# Nanobody substitutions against Hungatella HPr

The target is the phosphocarrier protein HPr from Hungatella.

Target sequence: MQMARTRLLEDLHARPAIRFSKICSGFQSEVKIITENGSVLDGKNFIELLGKYAKKGQEIIVISEGKDEREALQAAMAFLKGE

Starting nanobody, numbered sequentially: QVQLQESGGGLVQAGGSLRLSCAASGGTLRIFIMAWFRQAPGKAREFAAGISWVTGRTDYEDSVKGRFTISRDNAKNTMYLQMNSLKPEDTAVYYCAAFANLGFVRYEDESDYNYWGKGTQVTVSS

Computed backbone of the complex, before any changes:
Amino acid sequence: MQMARTRLLEDLHARPAIRFSKICSGFQSEVKIITENGSVLDGKNFIELLGKYAKKGQEIIVISEGKDEREALQAAMAFLKGE
Amino acid sequence: QVQLQESGGGLVQAGGSLRLSCAASGGTLRIFIMAWFRQAPGKAREFAAGISWVTGRTDYEDSVKGRFTISRDNAKNTMYLQMNSLKPEDTAVYYCAAFANLGFVRYEDESDYNYWGKGTQVTVSS
């Protein structure tokens, strides 16, 4: 299991949520987001991300667990940091 | 900060069952993994079972696999260990441990856990 914290540069909504879920779905590992209010979102489920999206400026924790968890975390974090 | 309280230890006959509980309280830190470690007399403390608070994934030491079941209740911040088909070699002090930091963690690595309970004695008589 790996995890890292980041502050969102933009709302994780609509196109960003769809793109994020697509990136996460490219990995075997589970990817979860913990929002500032403690909600746990499936990073591969764009419908869930759209319904309970995290807002610009909020701190979130990204968690990956599985065989490719390091690569999954790196990809998720790069997207969220605008890289 | 995070306080861990074990309960449910005791004396049981071989082939019997016990259920351990570990209640977590006291912190604003998010717990990501909880685990049970055990220390038999004269031996090093060893991993028994662990559970992810985020994904629900479980991991077991081979000698307990199929006999022990780890579970959680997130609403109560409580972890459980159901121990079935107990053997005399399961006699140990059982410790609850929690990981609440950021970074990389392995379920079985004692050094990765930053919160520990005081332990509960389990004694299995033949």
């Amino acid at each position: 299991m790996q995890m890292a914290r980041t502050r969102l540069l933009e709302d994780l909504h609509a196109r960003p949520a769809i793109r994020f879920s697509k990136i996460c779905s490219g990995f075997q590992s589970e990817v979860k987001i913990i929002t500032e209010n403690g909600s746990v979102l499936d990073g591969k489920n764009f419908i869930e991300l759209l319904g309970k999206y995290a807002k610009k400026g909020q701190e979130i924790i990204v968690i990956s667990e599985g065989k490719d968890e390091r690569e999954a975390l790196q990809a998720a974090m790069a997207f969220l940091k605008g890289e | 900060q995070v306080q861990l309280q074990e309960s449910g230890g005791g004396l049981v006959q071989a082939g019997g069952s016990l259920r351990l509980s570990c209640a977590a309280s006291g912190g604003t830190l998010r717990i990501f993994i909880m685990a049970w470690f055990r220390q038999a007399p004269g031996k090093a403390r060893e991993f028994a079972a662990g559970i992810s608070w985020v994904t629900g994934r479980t991991d077991y030491e081979d000698s307990v696999k199929g006999r022990f079941t780890i579970s959680r209740d997130n609403a109560k911040n409580t972890m459980y260990l159901q121990m079935n088909s107990l053997k005399p070699e399961d006699t140990a002090v059982y410790y609850c441990a929690a990981f609440a930091n950021l970074g990389f963690v392995r379920y079985e690595d004692e050094s990765d856990y930053n919160y520990w309970g005081k332990g509960t004695q389990v004694t299995v008589s033949s």

All structures and effects on binding here are computed, and none has been tested experimentally.

## R30I+I33V

Problem: In the binder's CDR1, R30 rests against target I34 and hydrogen-bonds to the backbone of target G38, while I33 contacts target M1. How does R30I+I33V compare with the starting design?

Solution: It ranks better and becomes the current lead. I30 and V33 keep the contacts with target I34 and M1, although the hydrogen bond disappears and binder L102 leaves target M3. Isoleucine may suit the nonpolar I34 better than arginine does, but neither substitution is tested alone.

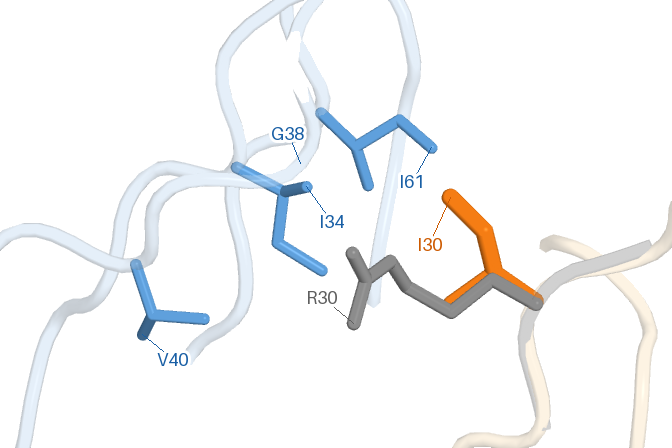
R30I near target I34 and G38, with the old side chain gray, the new one orange and target residues blue. These views use one predicted model apiece and draw its polar contacts as dashes; the description keeps to bonds found in a majority of the models.

## L102V+F104Y

Problem: In CDR3, L102 lies against target R5 and I61, and F104 against target Q2. What follows from shortening the first and adding a hydroxyl to the second?

Solution: The candidate underperforms the current lead in silico. Y104 still meets target Q2, while V102 touches target M3 and R5 but no longer I61. Losing that hydrophobic contact may be the cost.

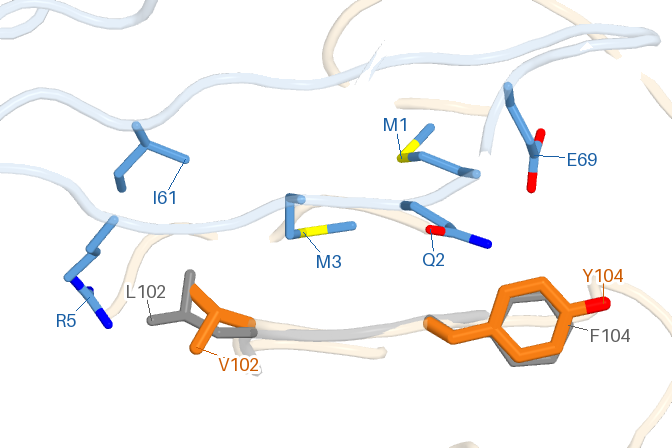
L102V+F104Y with target Q2, M3, R5 and I61.

## T28N+L102V

Problem: T28 in CDR1 has no lasting contact with the target. What if T28N accompanies the shortening of L102, the neighbor of target R5 and I61?

Solution: This pair also scores below the current lead. N28 stays clear of the target, and V102 touches only target M3. Valine's shorter reach is the likelier cause, at least in this version of the loop.

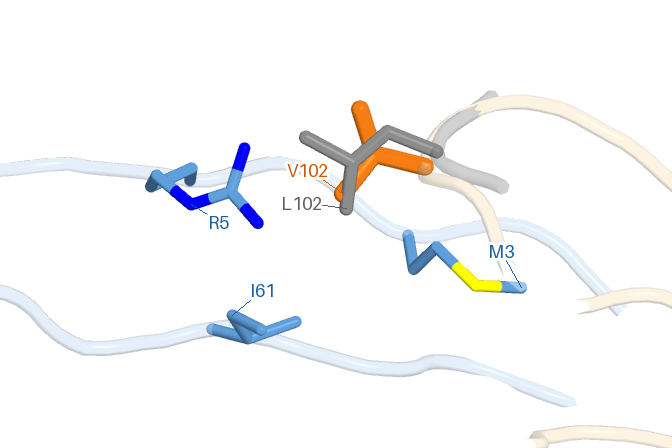
L102V beside target M3, R5 and I61.

## T28N+E108Y

Problem: Neither T28 in CDR1 nor E108 in CDR3 engages the target consistently. Does T28N+E108Y matter?

Solution: The pair is predicted to be harmless, ranking about level with the current lead, which stays. Neither new residue finds a partner. This supports the inference that L102V drove the previous result.

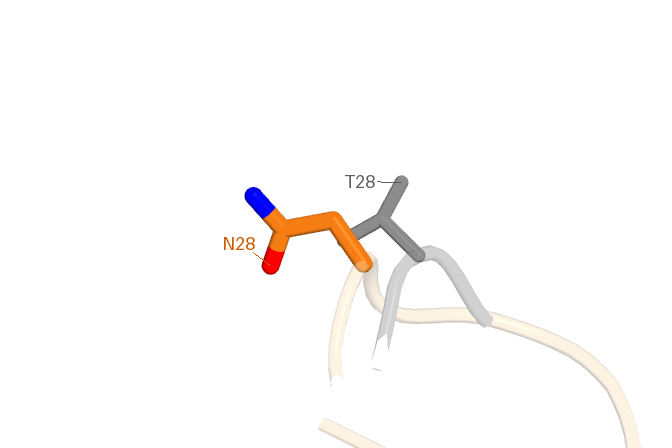
T28N, with no target residue close enough to draw.

## F32T+L102M

Problem: F32 in CDR1 covers target M3, I61 and I63, and L102 adjoins target R5 and I61. How do a small polar threonine and a flexible methionine fare in their places?

Solution: The candidate ranks far worse, and no reliable binding arrangement emerges. Removing an aromatic ring from a hydrophobic patch on the target's strands is a plausible cause, though methionine may contribute.

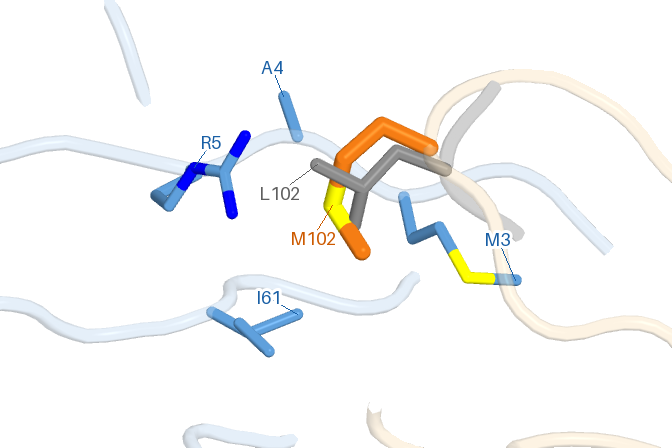
L102M near target M3, R5 and I61.

## F99V+N101E+L102V

Problem: In CDR3, F99 leans on target M3, N101 grazes it, and L102 meets target R5 and I61. What does F99V+N101E+L102V do?

Solution: It outperforms the current lead in silico and replaces it. V99 and E101 only brush target M3, but V102 now reaches target M3, R5 and I61 together, while binder F32 loses target I63. The neighboring substitutions may let valine settle where it previously could not. A residue's value can depend on the loop around it.

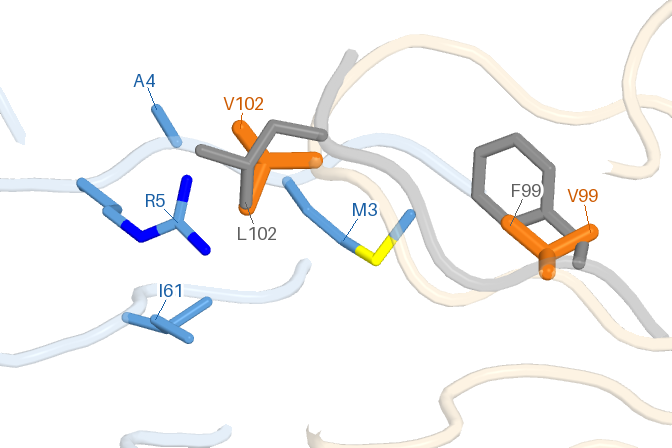
F99V and L102V with target M3, R5 and I61.

## W53L+D112S

Problem: W53 in CDR2 and D112 in CDR3 make no persistent contact with the target. What should we expect from W53L+D112S?

Solution: The pair is predicted to be helpful, and this candidate becomes the current lead. Neither L53 nor S112 engages the target, so the contacts do not explain the gain.

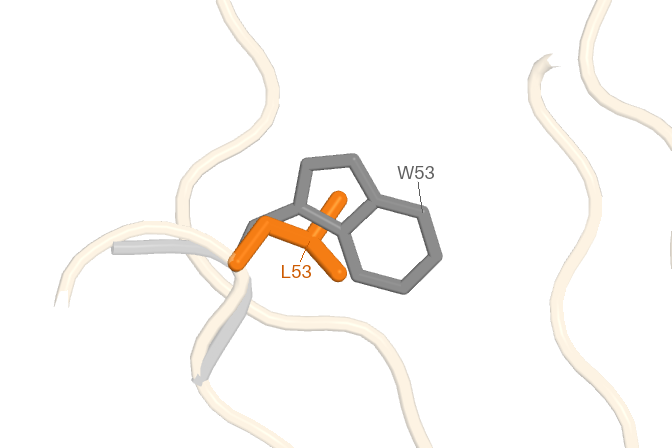
W53L, with no target residue near enough to show.

## V54S+T55S

Problem: In CDR2, V54 sits against target K32 and I63, while T55 touches target E30 and hydrogen-bonds to target E65. How do two serines compare?

Solution: The candidate is expected to be a weaker binder than the current lead. S54 only skims target V40 and I63, and S55 skims target E30 and E65 without the hydrogen bond. Binder F32 regains target I63, but the serines probably leave too little side chain to fill this area.

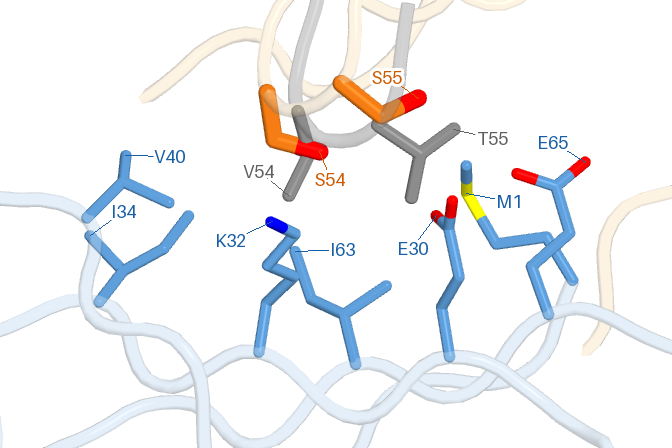
V54S+T55S among target E30, K32, V40, I63 and E65.

## S52D+G103Y

Problem: S52 in CDR2 lightly touches target M1 and E65, and G103 in CDR3 makes a backbone hydrogen bond with the backbone of target M3. What is the effect of S52D+G103Y?

Solution: It scores far below the current lead, with no dependable placement on the target. Aspartate could repel target E65, and tyrosine could crowd the backbone pairing. The two effects cannot be separated here.

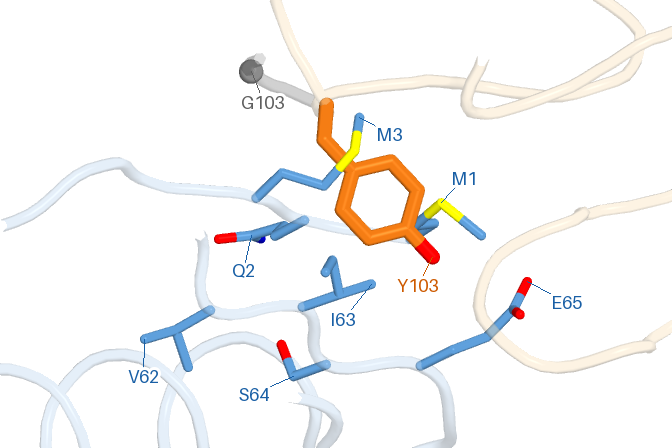
G103Y overlaid on the earlier design's pose, near target M1, Q2, M3 and I63.

## R57E+V105Y

Problem: R57 in CDR2 forms a salt bridge with target E30 and lies against target E65. V105 in CDR3 pairs its backbone with that of target M1. What happens with a reversed charge at 57 and a ring at 105?

Solution: The pair is predicted to be very harmful, and the modeled complex is too uncertain to interpret. A glutamate facing two target glutamates probably meets repulsion, and tyrosine may also disturb the pairing.

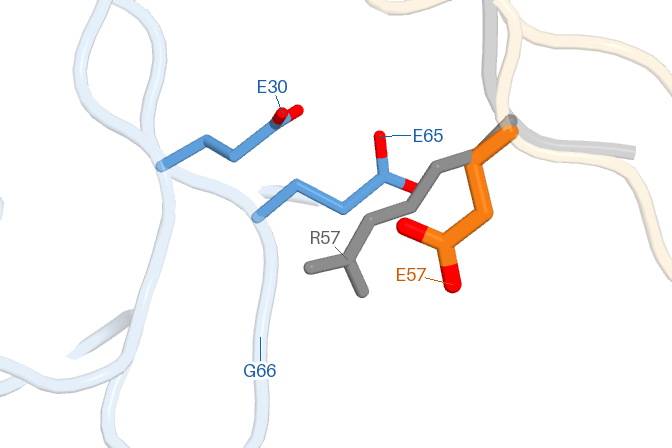
R57E beside target E30, E65 and G66.

## G103Y+F104M

Problem: Binder G103 hydrogen-bonds to the backbone of target M3, and F104 contacts target Q2. How does G103Y+F104M rank?

Solution: It ranks far worse than the current lead. Y103 keeps the backbone bond and adds contact with target A4, M104 still meets target Q2, and binder F32 regains target I63. However, binder V102 loses target M3 and R5. The added bulk may displace the loop, although losing the ring at 104 could also matter.

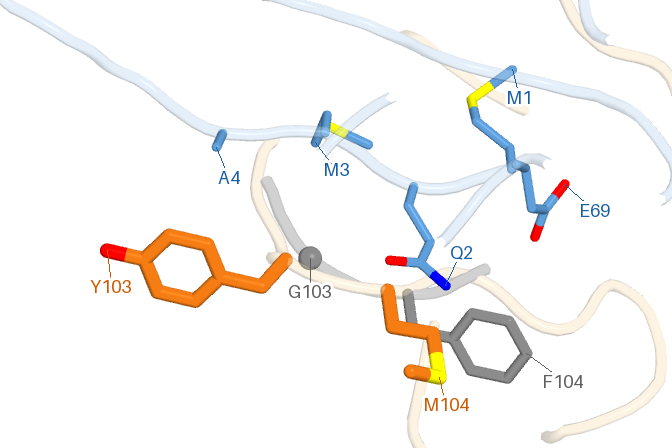
G103Y+F104M along target M1, Q2, M3 and A4.

## S52K+G103Q+V105M

Problem: Binder S52 grazes target M1 and E65, while G103 and V105 bond to the backbones of target M3 and M1. What do three longer side chains bring?

Solution: The candidate badly underperforms in silico, leaving no trustworthy pose. Lysine could in principle attract target E65, but these positions may lack room. Replacing glycine also restricts the backbone shapes available to CDR3.

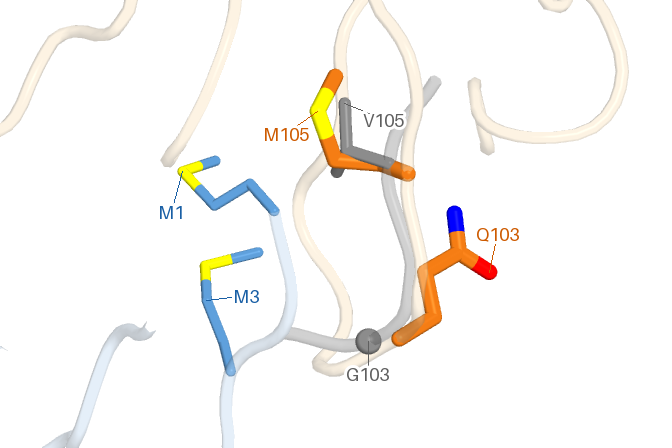
G103Q and V105M next to target M1 and M3.

## A100S+F104Y

Problem: In CDR3, A100 has no stable target contact, and F104 rests on target Q2. What does adding a hydroxyl to each do?

Solution: The pair is predicted to be harmless but no improvement, so the current lead stays. S100 remains unengaged and Y104 keeps target Q2. Either ring seems acceptable, which again points to L102V in the earlier L102V+F104Y result.

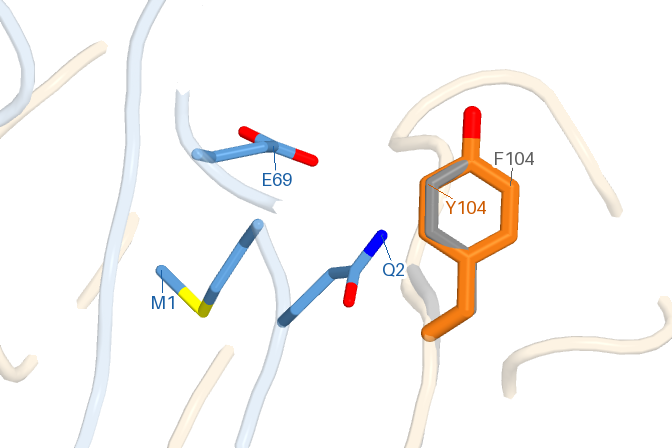
F104Y near target M1, Q2 and E69.

## V54T+R57K

Problem: Binder V54 touches target K32 and I63, and R57 bridges to target E30 while contacting target E65. How does the conservative pair V54T+R57K perform?

Solution: It scores below the current lead. T54 keeps only target I63, K57 keeps target E65 but loses the salt bridge, and binder T55 leaves target E30. Added contacts from binder F32 to target I63 and binder Y107 to target E65 do not compensate. Arginine's reach and valine's nonpolar surface may both matter.

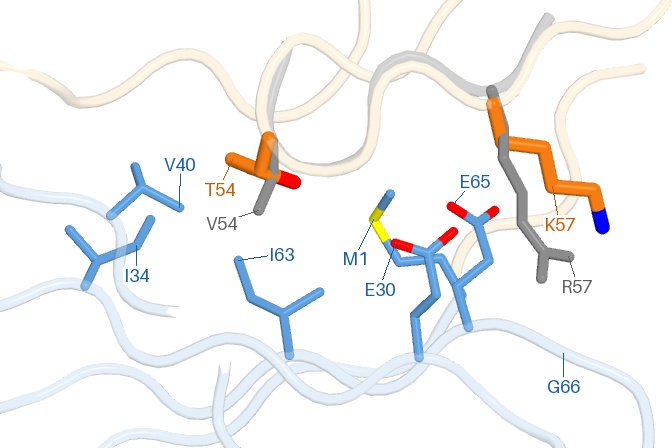
V54T+R57K with target E30, I63 and E65.

## S52H+V102I

Problem: Binder S52 brushes target M1 and E65, and V102 nestles against target M3, R5 and I61. What comes of enlarging both with S52H+V102I?

Solution: The candidate is expected to be a much weaker binder, and its position on the target is unresolved. Every larger residue tried at 52 accompanies a steep drop, suggesting limited space. Those substitutions always have company, however, and I102 may share responsibility.

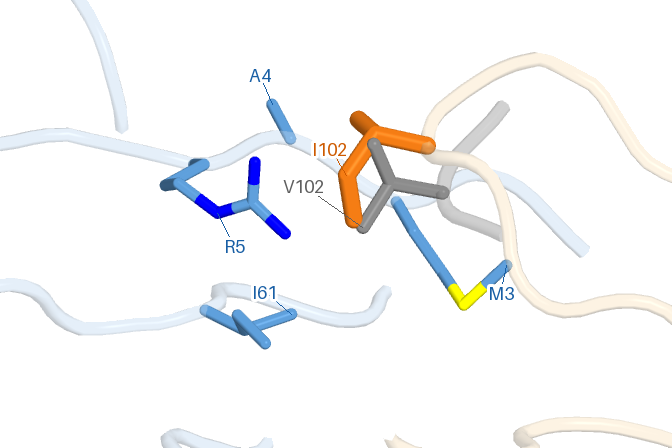
V102I beside target M3, R5 and I61.

## F32K+V33N+V54Y

Problem: Binder F32 covers target M3, I34 and I61, V33 meets target M1, and V54 meets target K32 and I63. How does F32K+V33N+V54Y fare?

Solution: It ranks far worse, and no convincing complex is predicted. Charged and polar groups probably suit these nonpolar contacts poorly, and tyrosine may be too large at 54.

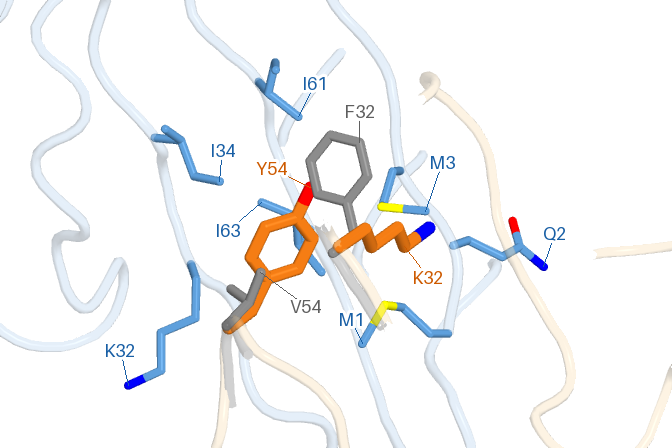
F32K and V54Y overlaid on the earlier design's pose, near target M3, K32, I34, I61 and I63.

## The final design and what HPr asks of a binder

The best design carries R30I+I33V+W53L+F99V+N101E+L102V+D112S. It ranks far better than the start, and its predicted interface is moderately confident.

Final sequence: QVQLQESGGGLVQAGGSLRLSCAASGGTLIIFVMAWFRQAPGKAREFAAGISLVTGRTDYEDSVKGRFTISRDNAKNTMYLQMNSLKPEDTAVYYCAAVAEVGFVRYEDESSYNYWGKGTQVTVSS

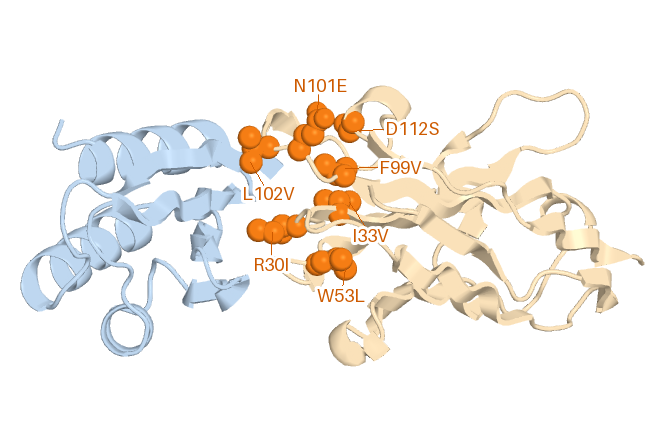
The final complex, with the target pale blue, the binder pale orange and side chains that differ from the start as orange spheres.

The predictions favor nonpolar side chains over the target's strands. Binder F32 covers target M3, I34 and I61, flanked by I30 on target I34, V33 on target M1, and V54 on target K32 and I63. Valine at binder 102 reaches target M3, R5 and I61, but is favored only in candidates that also carry F99V+N101E.

They also favor keeping binder G103 and V105, whose backbones pair with target M3 and M1, with phenylalanine or tyrosine between them against target Q2. At the acidic patch, binder R57 forms a salt bridge with target E30, while T55 and Y107 hydrogen-bond to target E65.

The predictions argue against polar residues at binder 32 and 54, shrinking T55, replacing R57, and adding bulk at 52, 103 or 105. Because every candidate combines substitutions, each of these preferences remains an inference.